Biochemist: The target is a histidine-containing phosphotransfer protein from Mesangiospermae.

Its sequence is: MALAALKAQLKGFVQSLIDEGILDRQFYQVQALQDTNNPRFVVEVITMFFNGSRVTLIELTKYLDQHSVNYGKVNDYVHQLKGSCLSIGAHRMKLACLDLRHACDGNHKEGQGQEMRSIQWSLSASIEDLLGLIKWCLLALNRIKHEYYHLQSKLETVVQVSVGHIWRRESFPMRPGNNGSRASVILHLPPGLSIEFL

The starting minibinder is: DDDDDDDILDEALEYLEAFPNFFNSTMRVLKSRLKKVKDDDDDDALEELLEYASTVGYVLDKMYQLALRKVEDEEDEIEERRRR

Computed backbone of the complex, before any changes:
Amino acid sequence: MALAALKAQLKGFVQSLIDEGILDRQFYQVQALQDTNNPRFVVEVITMFFNGSRVTLIELTKYLDQHSVNYGKVNDYVHQLKGSCLSIGAHRMKLACLDLRHACDGNHKEGQGQEMRSIQWSLSASIEDLLGLIKWCLLALNRIKHEYYHLQSKLETVVQVSVGHIWRRESFPMRPGNNGSRASVILHLPPGLSIEFL
Amino acid sequence: DDDDDDDILDEALEYLEAFPNFFNSTMRVLKSRLKKVKDDDDDDALEELLEYASTVGYVLDKMYQLALRKVEDEEDEIEERRRR
């Protein structure tokens, strides 16, 4: 397969992700940093993003599963995740981070969050109202996880096209005994892109 | 209008303010891997990790320079508009 055809295919695929709002134009700026000194720059950025995001999402899941949720910690982690999304152009995932941050602000900060807690103390405000706020945070986290996996699936294609020339030259056509599992799709990803959340 | 110029610059600054979050996320992964390598007392794994850390440093520097350039470009554009 000609290199020029691979580059055109990659450009079209990235444009489609931007048209769908999965990425934004910041990703073009990241692509523009790739040069002869580091010809795998975009792949390394993607790998670093998913490795860091995975760790952050594990922590978010842990804190939101606790009996008494520390919304300050949740807000700190979601702020970090949002910043990483902005840095690489992960637009739809960034929007999901904003949803979770907004939910945390409603439960933690003064104003509506503080006012709601005061009402709960003075009137034994309905547990359904408090559970509703926790449920909203959990729904927002699940949306972030969905956008994480969706982006990972799409950027797996970007990675394969970017390095497919190298991997296809070095791969044997024959691995039938190893090819029957779900892990075979994951084997084409950099190691940091294939680890599932716990 | 000066208010419009401030809004444009604020948007560019958002990218610069986001970089520490990307950096910290990446450093958390490196710190976790270093702790595991130290606990396992694996010299080969340590050497491999230091080589990866060099790659991480290069990538982070480039991403930081990208964020700085976005702010500098907007400042230059605003100043050019004001000079007429």

Structural biologist: Every structure and outcome here comes from a computational prediction, not from an experiment.

Biochemist: The first candidate is F22S. What does that phenylalanine touch?

Structural biologist: Phe22, on the binder's first helix, nestles among the target's Met48, Phe49, Ser84, Ser87 and Ile88. With serine, predicted binding is far weaker, and no reliable pose emerges. A small polar side chain probably cannot fill this largely hydrophobic pocket.

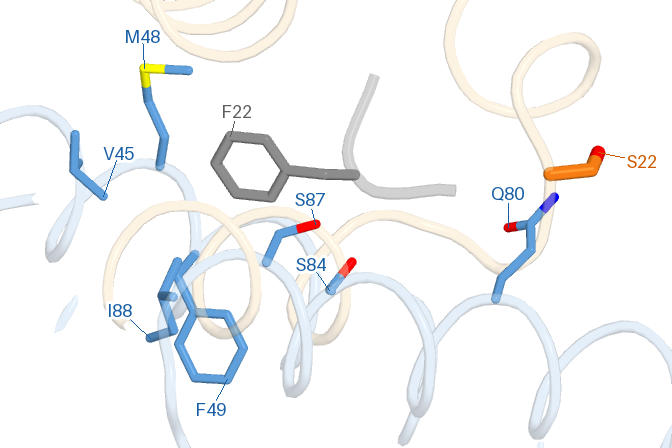
F22S is overlaid on the earlier pose, with the old side chain gray, the new one orange and target residues, including Met48, Phe49 and Ile88, blue. Only one of the repeated predictions is pictured each time, with dashes for its possible hydrogen bonds; a bond that most other predictions lack is treated as absent in the text.

Biochemist: What about E14D/F22Y/K70Q?

Structural biologist: Besides Phe22, this changes binder Glu14, which forms a salt bridge with target Lys82 and touches Leu86, and second-helix Lys70, which hydrogen-bonds to target Gln26. Predicted binding is much weaker, with the binder's placement uncertain. Tyrosine's hydroxyl may suit the pocket poorly, but any of the substitutions could be responsible.

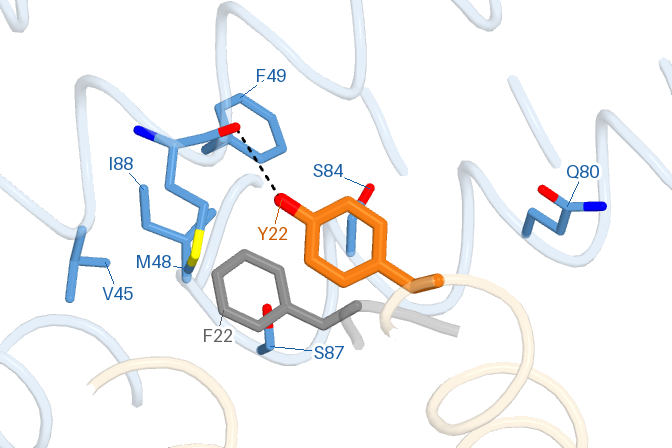
F22Y is shown with target Met48, Phe49, Ser84 and Ile88.

Biochemist: And E14L/Y15V/K70P?

Structural biologist: Binder Glu14 and Lys70 change again, along with first-helix Tyr15, which rests against target Gln26 and Leu86. This too gives far weaker predicted binding and no dependable pose. Leucine cannot form a salt bridge, valine has less reach, and proline disrupts helices, so each might contribute.

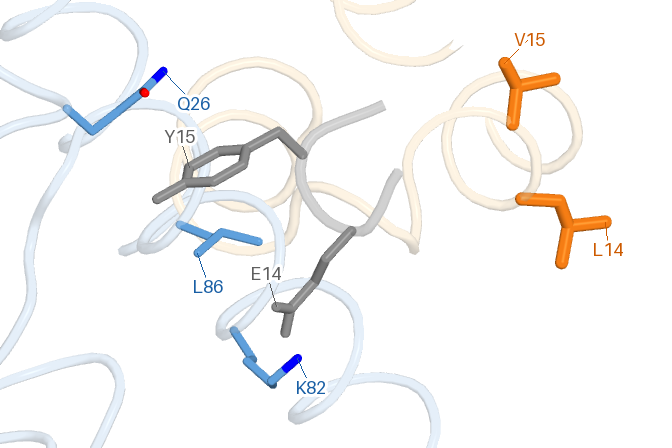
Y15V and E14L are overlaid on the earlier pose beside target Gln26, Lys82 and Leu86.

Biochemist: What does T55R do?

Structural biologist: Thr55, on the binder's second helix, lies against target Glu44. Arginine makes predicted binding far stronger. It forms a salt bridge with Glu44, and that charge pairing probably explains the gain. This becomes the best design so far.

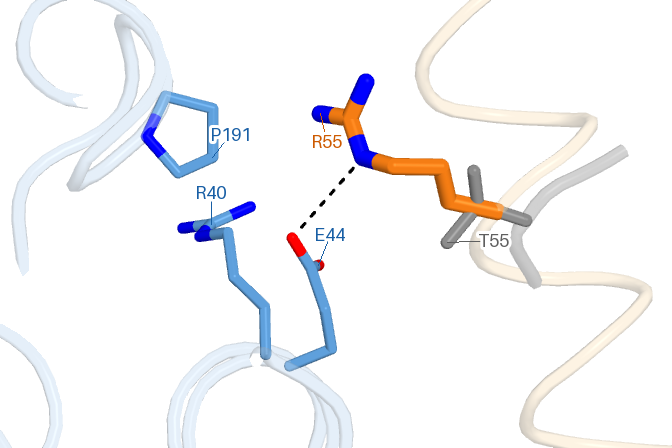
T55R appears with target Arg40, Glu44 and Pro191.

Biochemist: With Arg55 kept, how does V59M fare?

Structural biologist: Binder Val59, a helical turn along, fits against target Phe41, Val45 and Met48. Predicted binding weakens sharply. Methionine trades Val45 for Glu44, while binder Leu60 loses target Met48 and binder Lys70 loses a hydrogen bond, made in this background to target Gln29. The longer side chain may nudge the helix out of place.

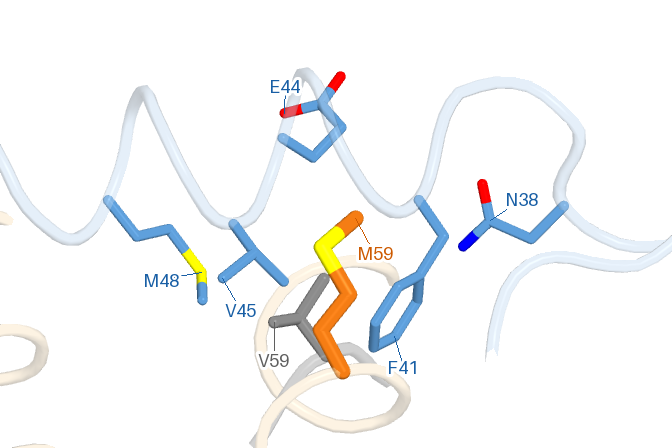
V59M is drawn with target Phe41, Glu44, Val45 and Met48.

Biochemist: And V56L, on the same helix?

Structural biologist: Binder Val56 touches target Met48. The candidate is predicted to bind much more weakly. Leucine still reaches Met48, but binder Asn21 loses target Gly83, and Lys70 again loses its bond to target Gln29. There seems to be little room for extra bulk.

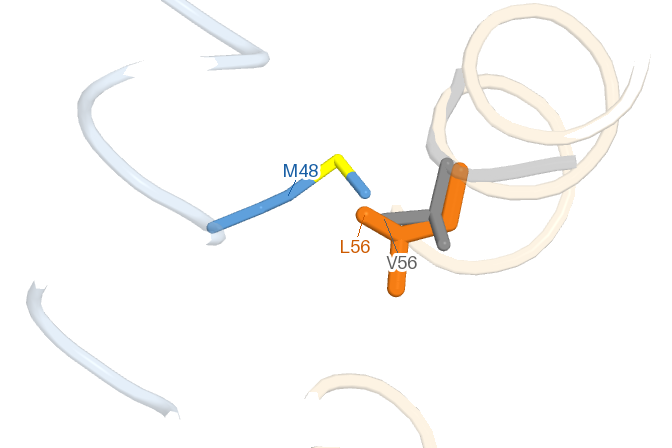
V56L is shown beside target Met48.

Biochemist: What happens with Y15F/V56I/K62W?

Structural biologist: Binder Tyr15 meets target Gln26 and Leu86, Val56 meets target Met48, and second-helix Lys62 leans on target Phe41. Predicted binding is far weaker, and the binder cannot be placed with confidence. Crowding at 56 or 62 is plausible, as is a cost from losing the hydroxyl, but I cannot separate them.

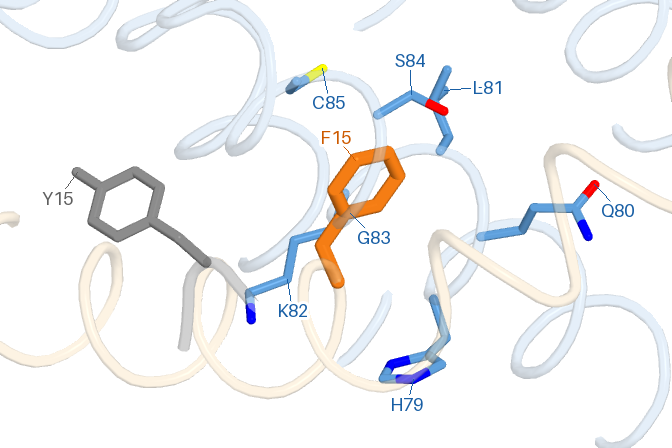
Y15F is overlaid on the earlier pose, with target His79 through Cys85.

Biochemist: How about N21D?

Structural biologist: Asn21, on the binder's first helix, contacts target Gln80 and Gly83. Predicted binding is stronger, so Asp21 joins Arg55 in the best design so far. Aspartate adds a negative charge to a similar shape and keeps the same partners, so the contacts don't explain the gain.

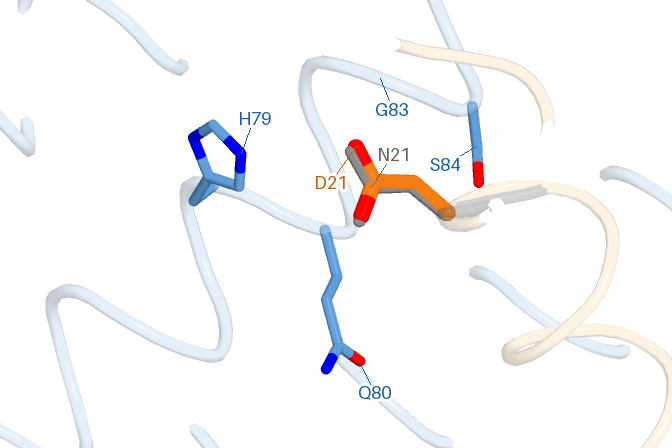
N21D appears with target His79, Gln80, Gly83 and Ser84.

Biochemist: What does M63A change?

Structural biologist: Met63 reaches from the binder's second helix to target Val30, Phe41 and Ser87. Alanine leaves predicted binding far weaker, without a trustworthy pose. Its lone methyl group probably leaves a hole in the hydrophobic packing.

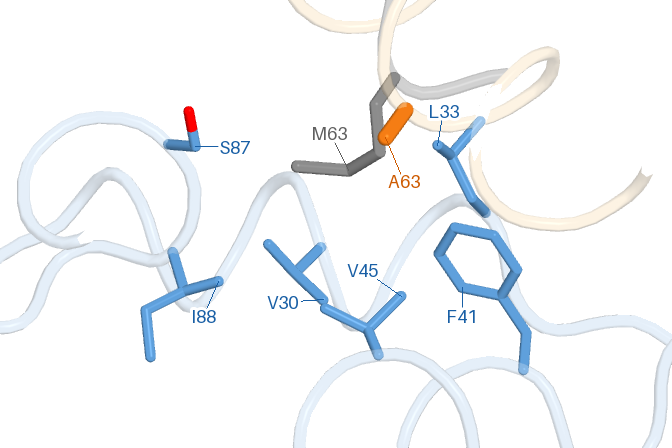
M63A is drawn with target Val30, Phe41 and Ser87.

Biochemist: And S32L/Y52E/R84Q?

Structural biologist: In the binder, first-helix Ser32 and terminal Arg84 have no consistent partner, while second-helix Tyr52 only grazes target Glu44, Met48 and Asn51. Together the substitutions give stronger predicted binding, and all are carried forward. Leu32 now lies against target Val55 and Leu193, whereas binder Glu52 and Gln84 make no lasting contact. The new hydrophobic patch is a plausible cause, though no candidate isolates it.

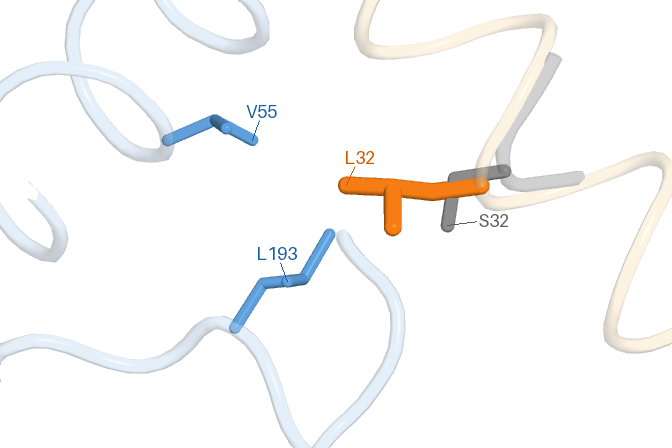
S32L is shown with target Val55 and Leu193.

Biochemist: On that background, what about K62R?

Structural biologist: Binder Lys62 rests on target Phe41. Predicted binding is about the same, so lysine stays. Arginine keeps Phe41, touches target Leu33 and hydrogen-bonds to its backbone. Binder Val59 and Met63 gain target Glu44 and Val45, respectively, but binder Tyr58 loses Phe41, so the changes may offset one another.

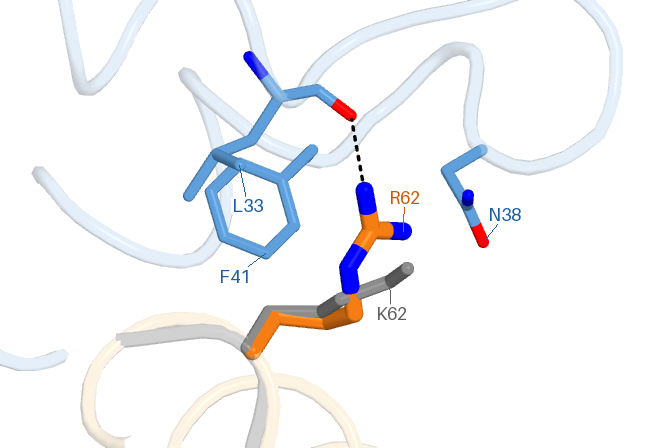
K62R appears with target Leu33, Asn38 and Phe41.

Biochemist: How does V56A compare?

Structural biologist: Binder Val56 still sits against target Met48. Alanine leaves predicted binding essentially unchanged and isn't adopted. It keeps that contact, and given the leucine result, this position seems to tolerate shrinking better than growing.

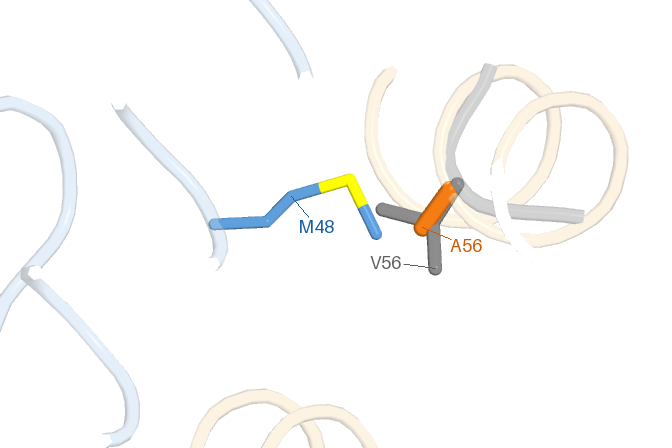
V56A is drawn beside target Met48.

Biochemist: What about R28Q?

Structural biologist: Arg28, on the binder's first helix, lies along target Val55 and Tyr77 and hydrogen-bonds to Thr56 and Gln80. Predicted binding hardly moves, and arginine stays. Glutamine only brushes those residues, while binder Asp21 picks up target His79. Perhaps arginine's hydrogen bonds are worth little more than bonds to water.

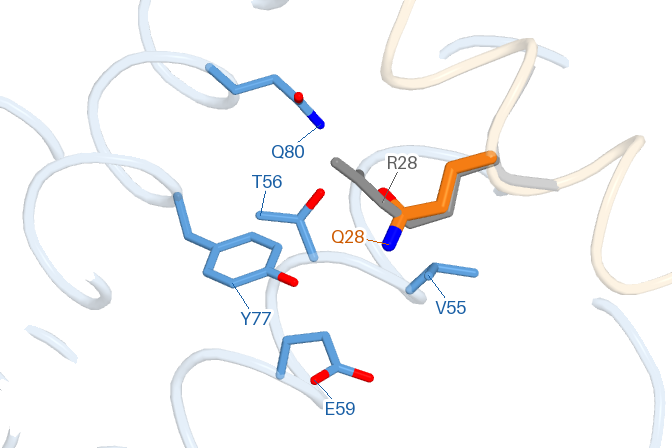
R28Q is shown with target Val55, Thr56, Tyr77 and Gln80.

Biochemist: And R69K?

Structural biologist: Arg69, on the binder's second helix, skims target Leu33. There is no clear change in predicted binding, so the substitution is dropped. Lysine has no regular target contact, but it preserves the charge, and there is probably little to lose here.

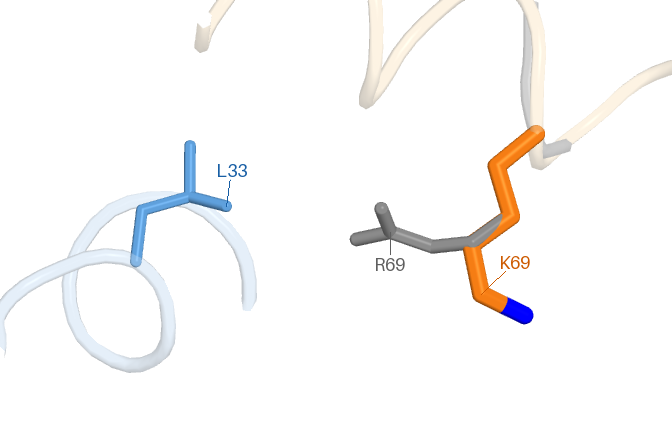
R69K appears with target Leu33.

Biochemist: What does Y58R do?

Structural biologist: Tyr58, on that same binder helix, contacts target Asn38 and Phe41. Predicted binding holds about level, and tyrosine is retained. Arginine finds no stable partner, but binder Val59 gains target Glu44, and binder Lys62 gains target Leu33 and a salt bridge to Asp35, which may compensate.

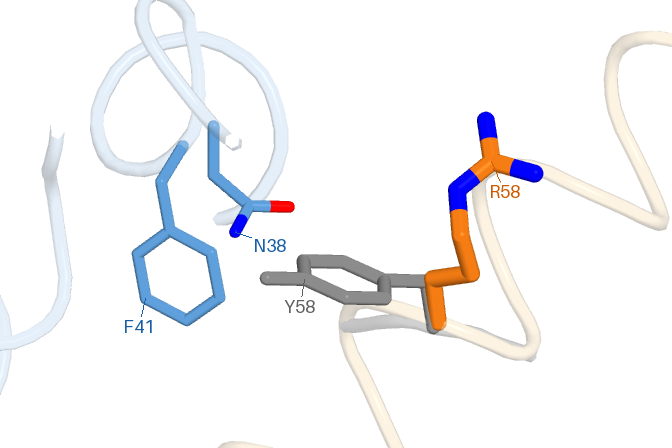
Y58R is drawn with target Asn38 and Phe41.

Biochemist: How about F19Y/L46M/K62R?

Structural biologist: The binder's first-helix Phe19 just reaches target Ser87, second-helix Leu46 has no steady partner, and Lys62 touches target Phe41. Predicted binding is similar, so none is kept. Tyr19 and Met46 behave like their predecessors. Arg62 keeps Phe41, makes its Leu33 contacts again and forms a salt bridge with target Asp35, apparently to little benefit.

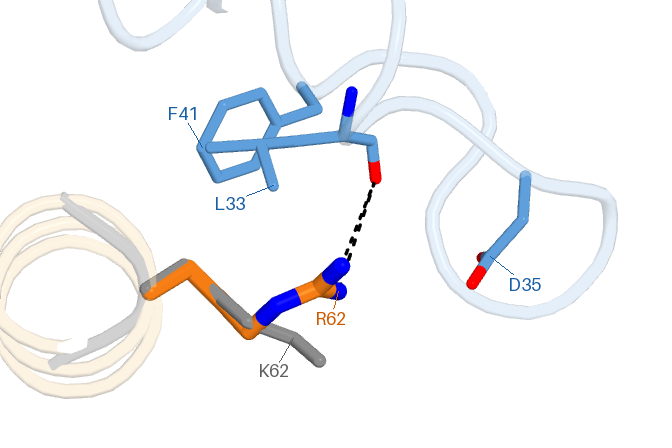
K62R is shown with target Leu33, Asp35 and Phe41.

Biochemist: What happens with F22H?

Structural biologist: Binder Phe22 still occupies the pocket around target Met48, Phe49 and Ile88. Much weaker binding is predicted, with no well-defined pose. Histidine is aromatic but smaller and more polar, which suggests that a ring alone isn't enough.

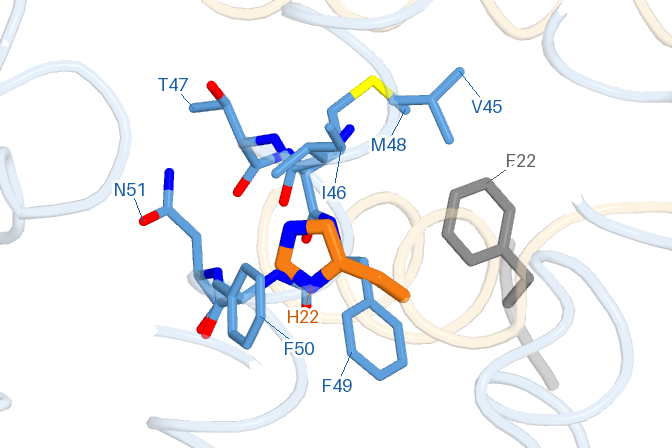
F22H is overlaid on the earlier pose, with target Val45 through Asn51.

Biochemist: And F22A?

Structural biologist: This removes the ring from that same pocket. Predicted binding is again far weaker, and the pose is unreliable. Alanine is nonpolar, so size probably matters as well as hydrophobicity.

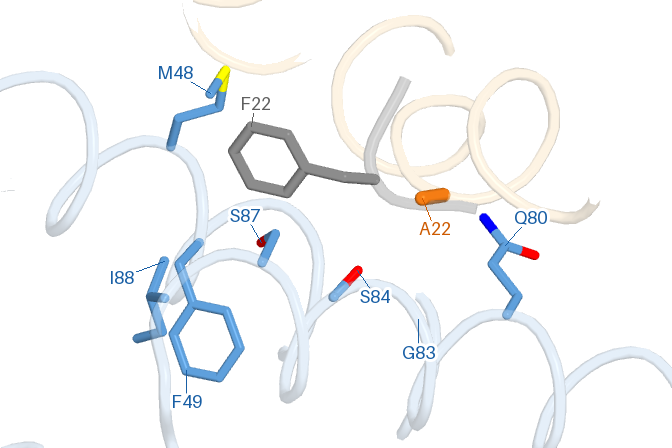
F22A appears with target Met48, Phe49, Ser84, Ser87 and Ile88.

Biochemist: Which design is best overall?

Structural biologist: The one carrying N21D/S32L/Y52E/T55R/R84Q. Its interface is confidently modelled, and its predicted binding is far stronger than the starting design's.

Its sequence is: DDDDDDDILDEALEYLEAFPDFFNSTMRVLKLRLKKVKDDDDDDALEELLEEASRVGYVLDKMYQLALRKVEDEEDEIEERRRQ

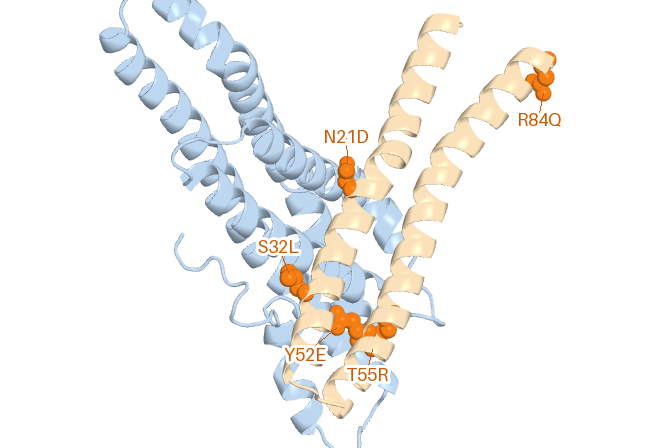
The final complex shows the target in pale blue and the binder in pale orange, with side chains that differ from the start as orange spheres.

Biochemist: So what does this target want from a binder?

Structural biologist: The predictions favor a closely fitted hydrophobic core: binder Phe22 in the pocket by target Met48, Phe49 and Ile88, binder Met63 against target Val30 and Phe41, and compact side chains nearby, valine at 59 and valine or alanine at 56. Around that core, they favor arginine at 55 facing target Glu44, aspartate at 21, and possibly leucine at 32 against target Val55 and Leu193. Binder positions 28, 58, 62 and 69 tolerate the polar replacements tried, without gain. The predictions argue against smaller or more polar residues at 22, trimming 63 to alanine, and adding bulk at 56 or 59.